Substitutions in a minibinder against a CHCH domain-containing protein

Target, a CHCH domain-containing protein from Saprolegniaceae: MSSNAPSTDSTALTCAAPIFGKECAGVNKAFLICKSKDENPRACLIPGEAVTTCVLKTLRTLETHCGPSYTAYKNAMDKNWHELKLCRKEQAAMEACYRDWKATQQQ

Starting binder: MLSEKELKFFKESEQAASLLGYIMVYLEERGLEFRNPKDKEDFKKKLEELIEIVEEEALKKYIKEMKKNVEEYYDYLLEN

In silico complex, binder last:
Amino acid sequence: MSSNAPSTDSTALTCAAPIFGKECAGVNKAFLICKSKDENPRACLIPGEAVTTCVLKTLRTLETHCGPSYTAYKNAMDKNWHELKLCRKEQAAMEACYRDWKATQQQ
Amino acid sequence: MLSEKELKFFKESEQAASLLGYIMVYLEERGLEFRNPKDKEDFKKKLEELIEIVEEEALKKYIKEMKKNVEEYYDYLLEN
């Protein structure tokens, strides 16, 4: 039995954030709209969970289909205290892998 | 066993990272780039600039909340 739960540590989330921005744009917008109407955090649990679901799905995709480049990028960011300009080669490799995988999912 | 506060933090971290990505893409679509802030004051300046640029009211309100939390959150971070 393989684990379906991706790693959600701060390095993983930081490295993947631009991809969340593209993949989860719709659910992010719905969540923002909900939050803007109601300051009670419990009022937006449903759209918030939709964002979490999209994030977890995106992370699983990275681990499953772009594991080597994603791991290399995470390791570089940890070693360099999240200084992105020191990790642009690794960032470009992971983002290229994800872009290529995404293209295979479209007809 | 995780406490209620710890469970809330994990969910908010994932949601916060996704909303940060939303901001990054928003800027990229407009030919702008979000760079990592050097410190608290630099982060506040970047948020102030974002507030001037952002046209979506819901996003603008969220960025204003981020700015408020950065000022209050800074004292909290001094304990870490």
């Amino acid at each position: 039995m393989s684990s379906n739960a991706p790693s959600t540590d701060s390095t993983a989330l930081t490295c993947a954030a631009p991809i969340f921005g593209k993949e989860c744009a719709g659910v992010n917008k719905a969540f923002l709209i909900c939050k803007s109407k109601d300051e009670n955090p419990r009022a937006c649990l449903i759209p918030g969970e939709a964002v979490t679901t999209c994030v977890l799905k995106t992370l699983r995709t990275l681990e499953t289909h772009c594991g080597p480049s994603y791991t290399a990028y995470k390791n570089a960011m940890d070693k360099n205290w999240h200084e992105l300009k020191l990790c642009r080669k690794e960032q470009a490799a992971m983002e290229a892998c994800y872009r290529d995988w995404k293209a295979t999912q479209q007809q | 066993m995780l406490s209620e506060k710890e469970l809330k933090f994990f969910k908010e971290s994932e949601q916060a990272a996704s909303l940060l990505g939303y901001i990054m893409v928003y800027l990229e679509e407009r030919g702008l780039e979000f760079r990592n802030p050097k410190d608290k004051e630099d982060f506040k300046k970047k948020l102030e600039e974002l507030i001037e640029i952002v046209e979506e009211e819901a996003l603008k309100k969220y960025i204003k909340e981020m700015k408020k939390n950065v000022e209050e959150y800074y004292d909290y971070l001094l304990e870490n």

All structures and binding outcomes described here were predicted by computation, not measured.

Trial 1. After L19R, the binder showed a large loss in predicted affinity relative to the starting design. Leu19, in the binder's first helix, had rested against target Asn28, Phe31 and Leu32, whereas the arginine variant could not be placed reliably on the target. Burying a charge against this mostly nonpolar patch was probably too costly.

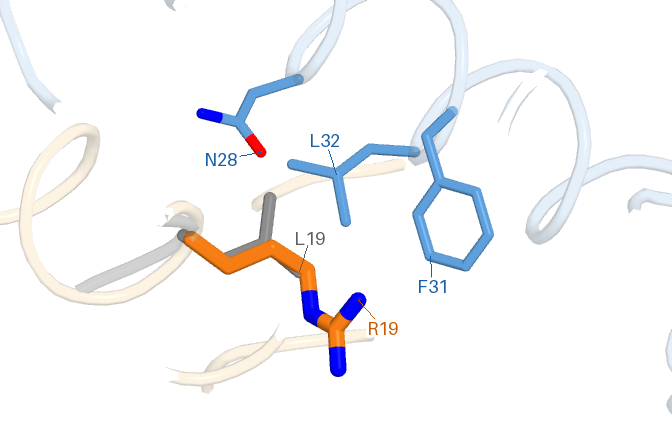
L19R beside target Asn28, Phe31 and Leu32, with the old side chain in gray, the new one in orange and target residues in blue. Each close-up shows one of several predicted models, with close polar atoms joined by dashes; a bond that most other predictions lack is treated as absent in the text.

Trial 2. When introduced into the starting design, S18I severely impaired predicted binding. Ser18, also in the binder's first helix, had touched target Phe20 and hydrogen-bonded to target Asn28 through both backbone and side chain. With isoleucine, which is bulkier and has no hydroxyl, no dependable complex emerged.

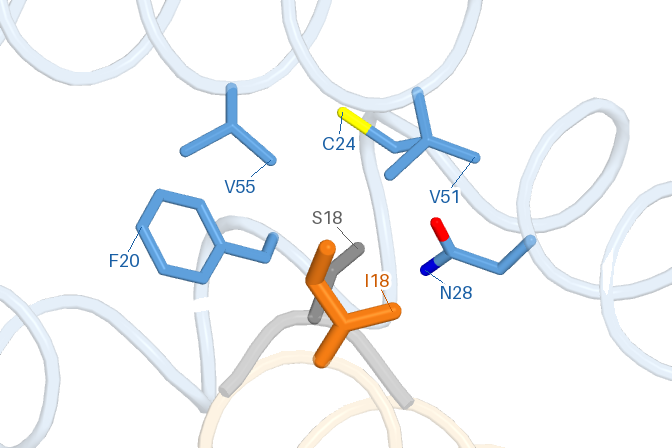
S18I with target Phe20, Cys24, Asn28, Val51 and Val55.

Trial 3. L59I was predicted to be strongly unfavorable against the starting design. Leu59, in the binder's third helix, had packed against target Leu32, which isoleucine only grazed. Binder Asn36 also exchanged its hydrogen bond to the backbone of target His82 for one to that of Leu84, and packed against the latter. Moving the side chain's branch nearer the backbone may have loosened a close nonpolar fit.

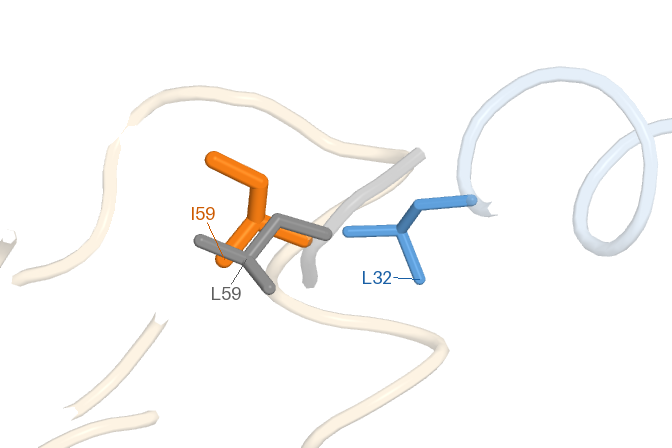
L59I beside target Leu32.

Trial 4. Due to G21L, the modelled interaction was badly undermined relative to the start. Gly21, in the binder's first helix, had lain just within reach of target Ala17, Pro18 and Gly21, and the variant had no well-defined binding mode. The helices probably approached too closely here to admit a leucine.

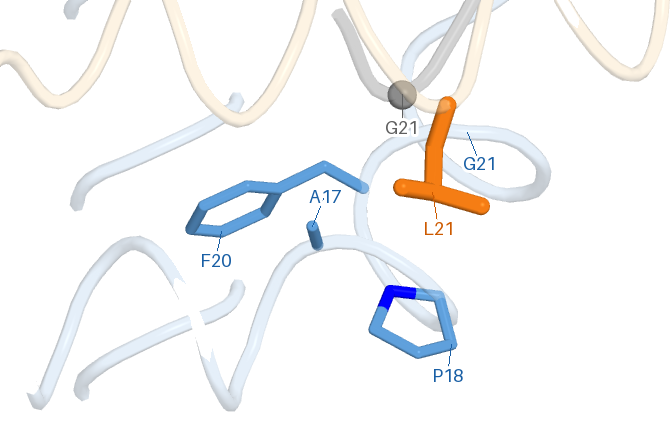
G21L with target Ala17, Pro18, Phe20 and Gly21.

Trial 5. The L19F variant, set against the starting design, was a far weaker binder in the prediction. Leucine's packing with target Asn28, Phe31 and Leu32 gave way to an uncertain placement of the whole binder. Nonpolar character alone was apparently insufficient, and the rigid ring may have been too large for the site.

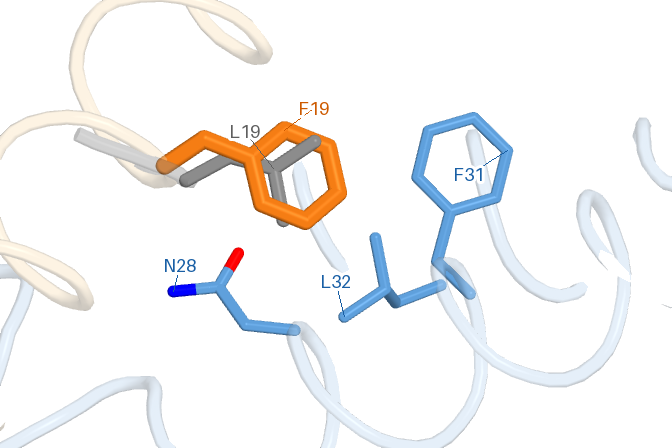
L19F with target Asn28, Phe31 and Leu32.

Trial 6. The S18A variant was built from the starting design and was predicted to be much the weaker binder. Serine had engaged target Phe20 and Asn28, but alanine gave no trustworthy complex. Since a small and a large nonpolar residue both fared badly, the missing hydroxyl and its bond to Asn28 were a likelier cause than crowding.

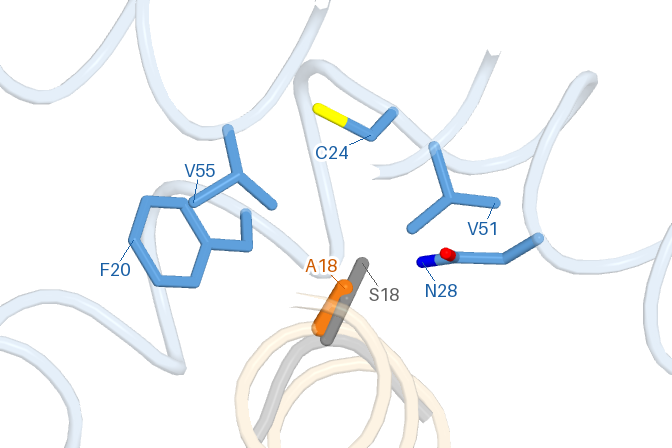
S18A with target Phe20, Cys24, Asn28, Val51 and Val55.

Trial 7. After E33T, computed affinity fell far below that of the start, which remained the best design so far. Glu33, in a binder loop, had formed a salt bridge with target Arg88, while threonine made no lasting contact. The short, neutral side chain presumably lacked both the reach and the charge for this pairing.

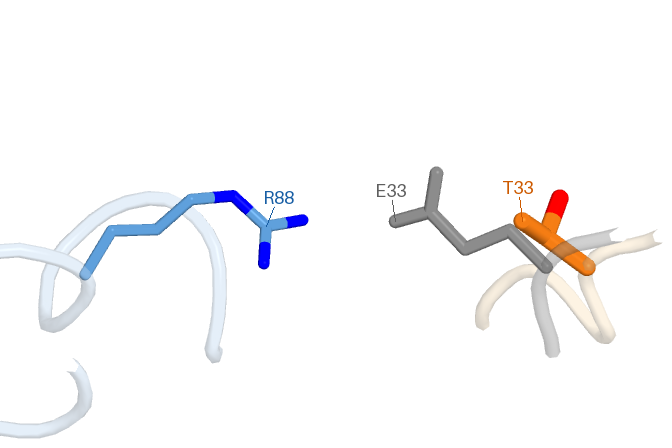
E33T beside target Arg88.

Trial 8. When introduced into the starting design, E14I improved predicted binding and was carried forward. Glu14, in the binder's first helix, had lain against target Thr8, Leu13 and Val55 without a charged partner. Isoleucine kept Val55 and otherwise shifted to target Thr52 and Leu56, while binder Phe10 took up contact with Thr8. A hydrophobic side chain probably suited this surface better than a carboxylate, which is costly to shield from water.

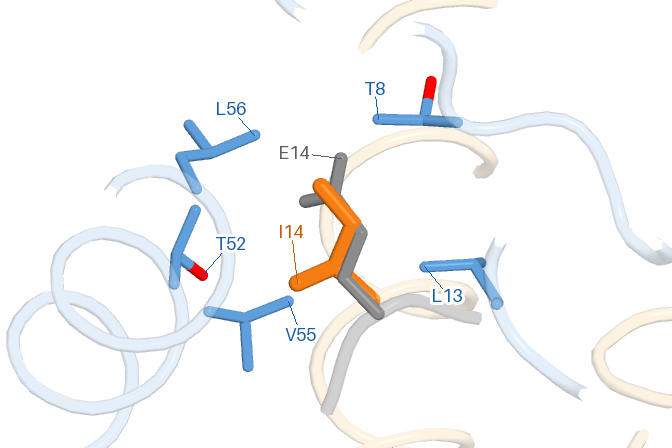
E14I with target Thr8, Leu13, Thr52, Val55 and Leu56.

Trial 9. M24F was computed to be unfavorable relative to the best design so far and was not kept. Methionine and phenylalanine, in the binder's first helix, both rested on target Ala17 and Pro18. The contacts therefore did not explain the loss, although a flexible chain may fit there more easily than a ring.

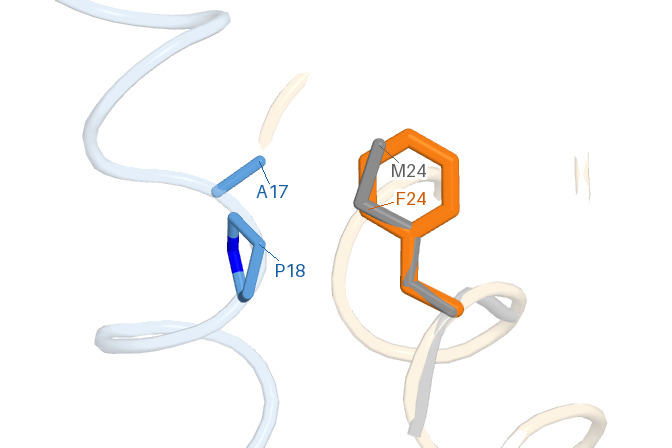
M24F beside target Ala17 and Pro18.

Trial 10. Due to R35E, the predicted interaction was reinforced, and the substitution joined E14I. Arg35, in a binder loop, had made no persistent contact. Glutamate packed against target Glu83 and Leu84 and hydrogen-bonded to the backbone of Leu84 and Lys85. Binder Phe34 and Asn36 also settled against Leu84, though binder Ser18 lost its packing with target Phe20. A carboxylate plausibly suited this spot, where a target helix begins and backbone amides tend to lack partners.

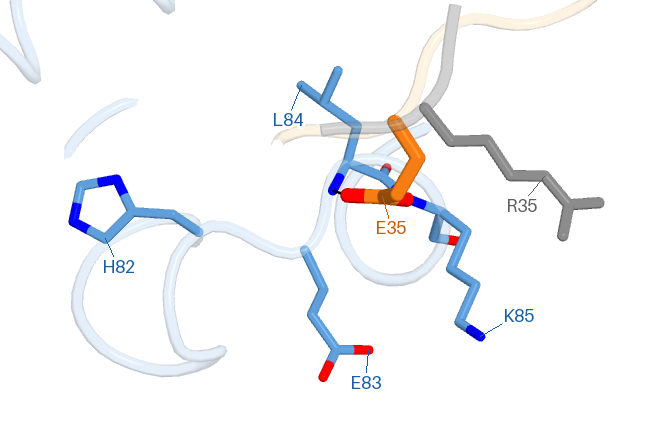
R35E with target His82, Glu83, Leu84 and Lys85.

Trial 11. The Y73M variant, set against the E14I+R35E design, was a weaker binder in the model and was dropped. Tyr73, in the binder's fourth helix, had only brushed target Lys35, and methionine held no stable contact. The salt bridge from binder Glu65 to that lysine also disappeared, suggesting that the tyrosine had helped to position the pair.

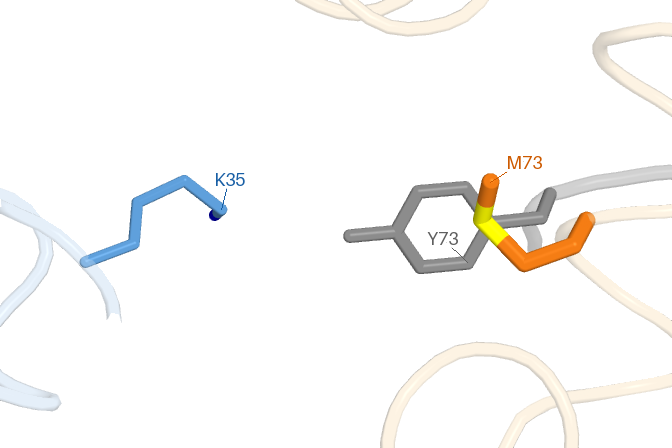
Y73M beside target Lys35.

Trial 12. The L78Y variant, built from the best design so far, was predicted to be the stronger binder and replaced it. Leu78, in the binder's fourth helix, had scarcely reached target Ser10 and Thr14. Tyrosine packed against Thr14, and the backbone of binder Asn80 gained a hydrogen bond to Ser10. Packing was lost between binder Lys11 and target Glu49, and between binder Phe34 and target Leu84. The larger side chain probably closed a gap that leucine had left open.

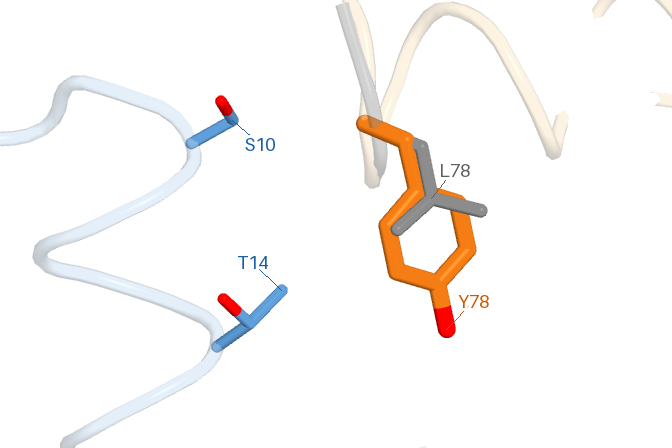
L78Y beside target Ser10 and Thr14.

Trial 13. After L19I, predicted affinity was about level with the best design so far, and leucine stayed. Isoleucine preserved the contacts with target Asn28, Phe31 and Leu32, while binder Phe10 and Leu20 gained contacts with target Leu56 and Ala17, respectively. Taken with the arginine and phenylalanine variants, this suggested a site suited to an aliphatic side chain of leucine's size.

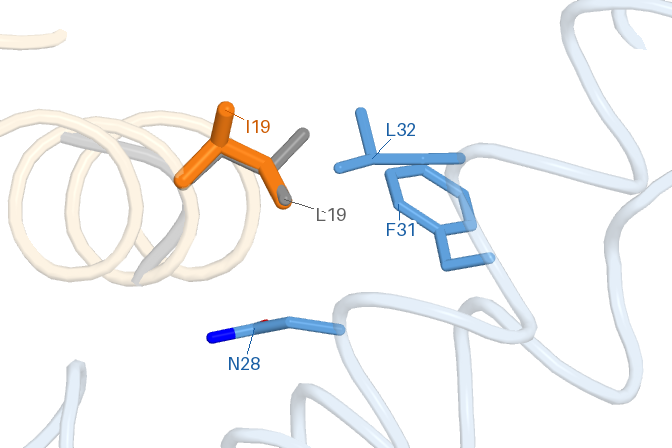
L19I with target Asn28, Phe31 and Leu32.

Trial 14. When introduced into the best design so far, Y78F had no appreciable effect on predicted binding and was not adopted. The ring still lay against target Thr14. Binder Asn80 lost its hydrogen bond to target Ser10, and binder Phe10 reached target Leu56. Tyrosine's advantage over leucine thus seemed to come from the ring rather than from the hydroxyl or the Asn80 bond.

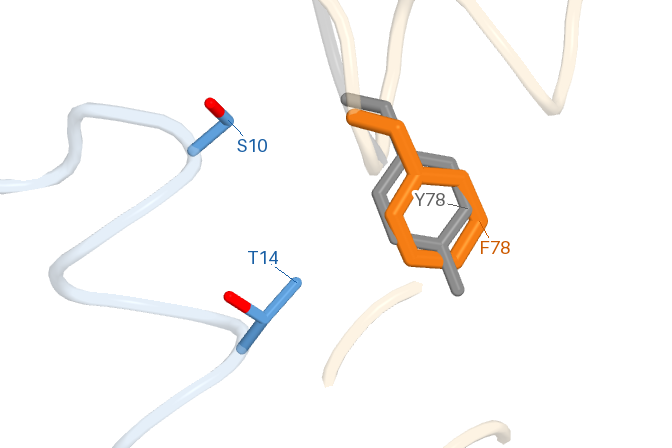
Y78F beside target Ser10 and Thr14.

Trial 15. K11E was predicted to be roughly neutral against the best design so far, so lysine remained. Lys11, in the binder's first helix, had formed a salt bridge with target Glu49, whereas glutamate packed against target Thr52 and hydrogen-bonded to it. Either the new contact compensated or the salt bridge had contributed little.

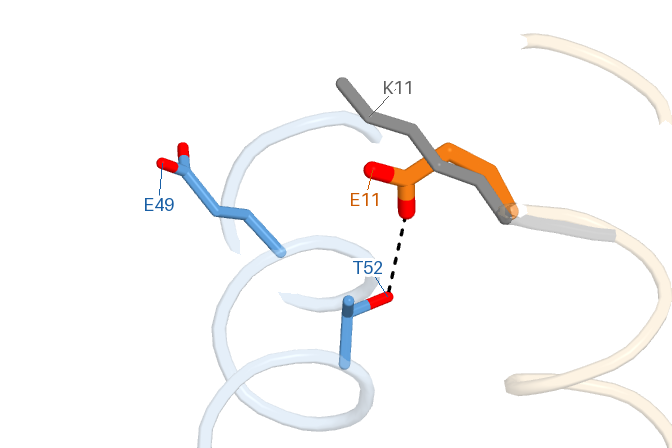
K11E beside target Glu49 and Thr52.

Trial 16. With F10M, the modelled interaction was essentially undisturbed, and the best design so far stood. Phe10, in the binder's first helix, had leaned on target Thr8. Methionine hardly met that residue, but binder Ile14 came into contact with it, perhaps making up the difference.

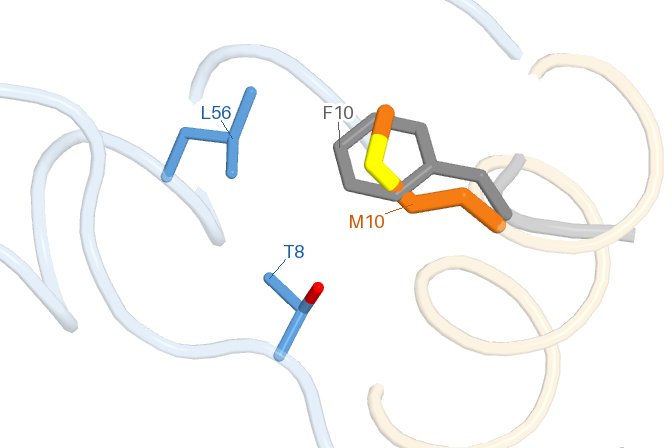
F10M beside target Thr8 and Leu56.

Trial 17. The E35D variant, set against the best design so far, was predicted to be a roughly equivalent binder, and glutamate was retained. The shorter aspartate only skimmed target Leu84 and Lys85, giving up glutamate's packing and its hydrogen bonds to their backbone, while binder Leu20 gained contact with target Ala17. The benefit of R35E may therefore have owed more to gaining a negative charge, or to removing arginine, than to those particular bonds.

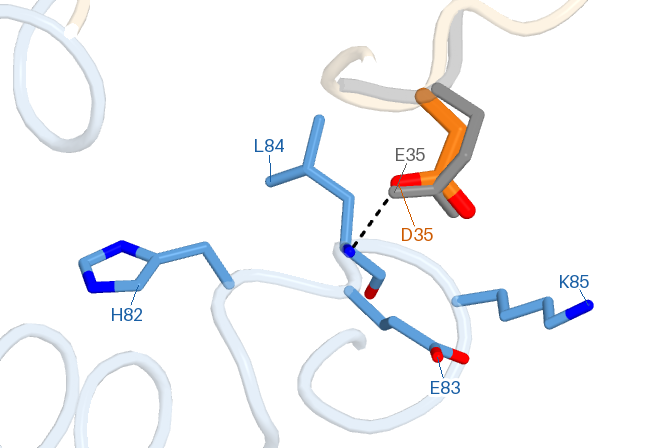
E35D with target His82, Glu83, Leu84 and Lys85.

The best design overall was E14I+R35E+L78Y. Its interface was modelled with confidence, and it was predicted to bind far better than the start.

Final binder: MLSEKELKFFKESIQAASLLGYIMVYLEERGLEFENPKDKEDFKKKLEELIEIVEEEALKKYIKEMKKNVEEYYDYLYEN

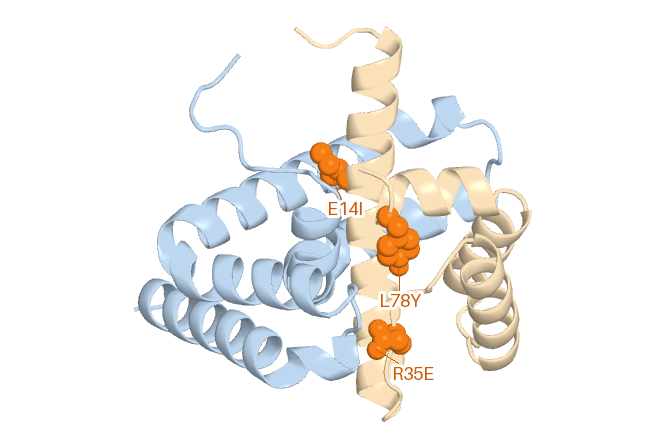
The whole final complex, with the target in pale blue, the binder in pale orange and the side chains that differ from the start as orange spheres.

The predictions favored a binder whose first helix fitted closely against the target's helices. That meant a hydrophobic Ile14 against target Thr52, Val55 and Leu56, Ser18 bonded to target Asn28, and leucine or isoleucine at 19 against target Phe31 and Leu32, along with glycine at 21 and methionine at 24. Beyond that helix, they favored binder Leu59 against target Leu32, binder Glu33 paired with target Arg88, an acidic residue at 35, tyrosine at 73 and an aromatic ring at 78 against target Thr14. Binder Gln15, Tyr22 and Tyr62 also lined the interface but were not varied, and positions 10 and 11 tolerated the substitutions tried.

The largest predicted losses came from arginine or phenylalanine at binder position 19, a nonpolar residue at 18, bulk at 21, isoleucine at 59 and threonine at 33. Phenylalanine at 24 and methionine at 73 were also disfavored, though less severely.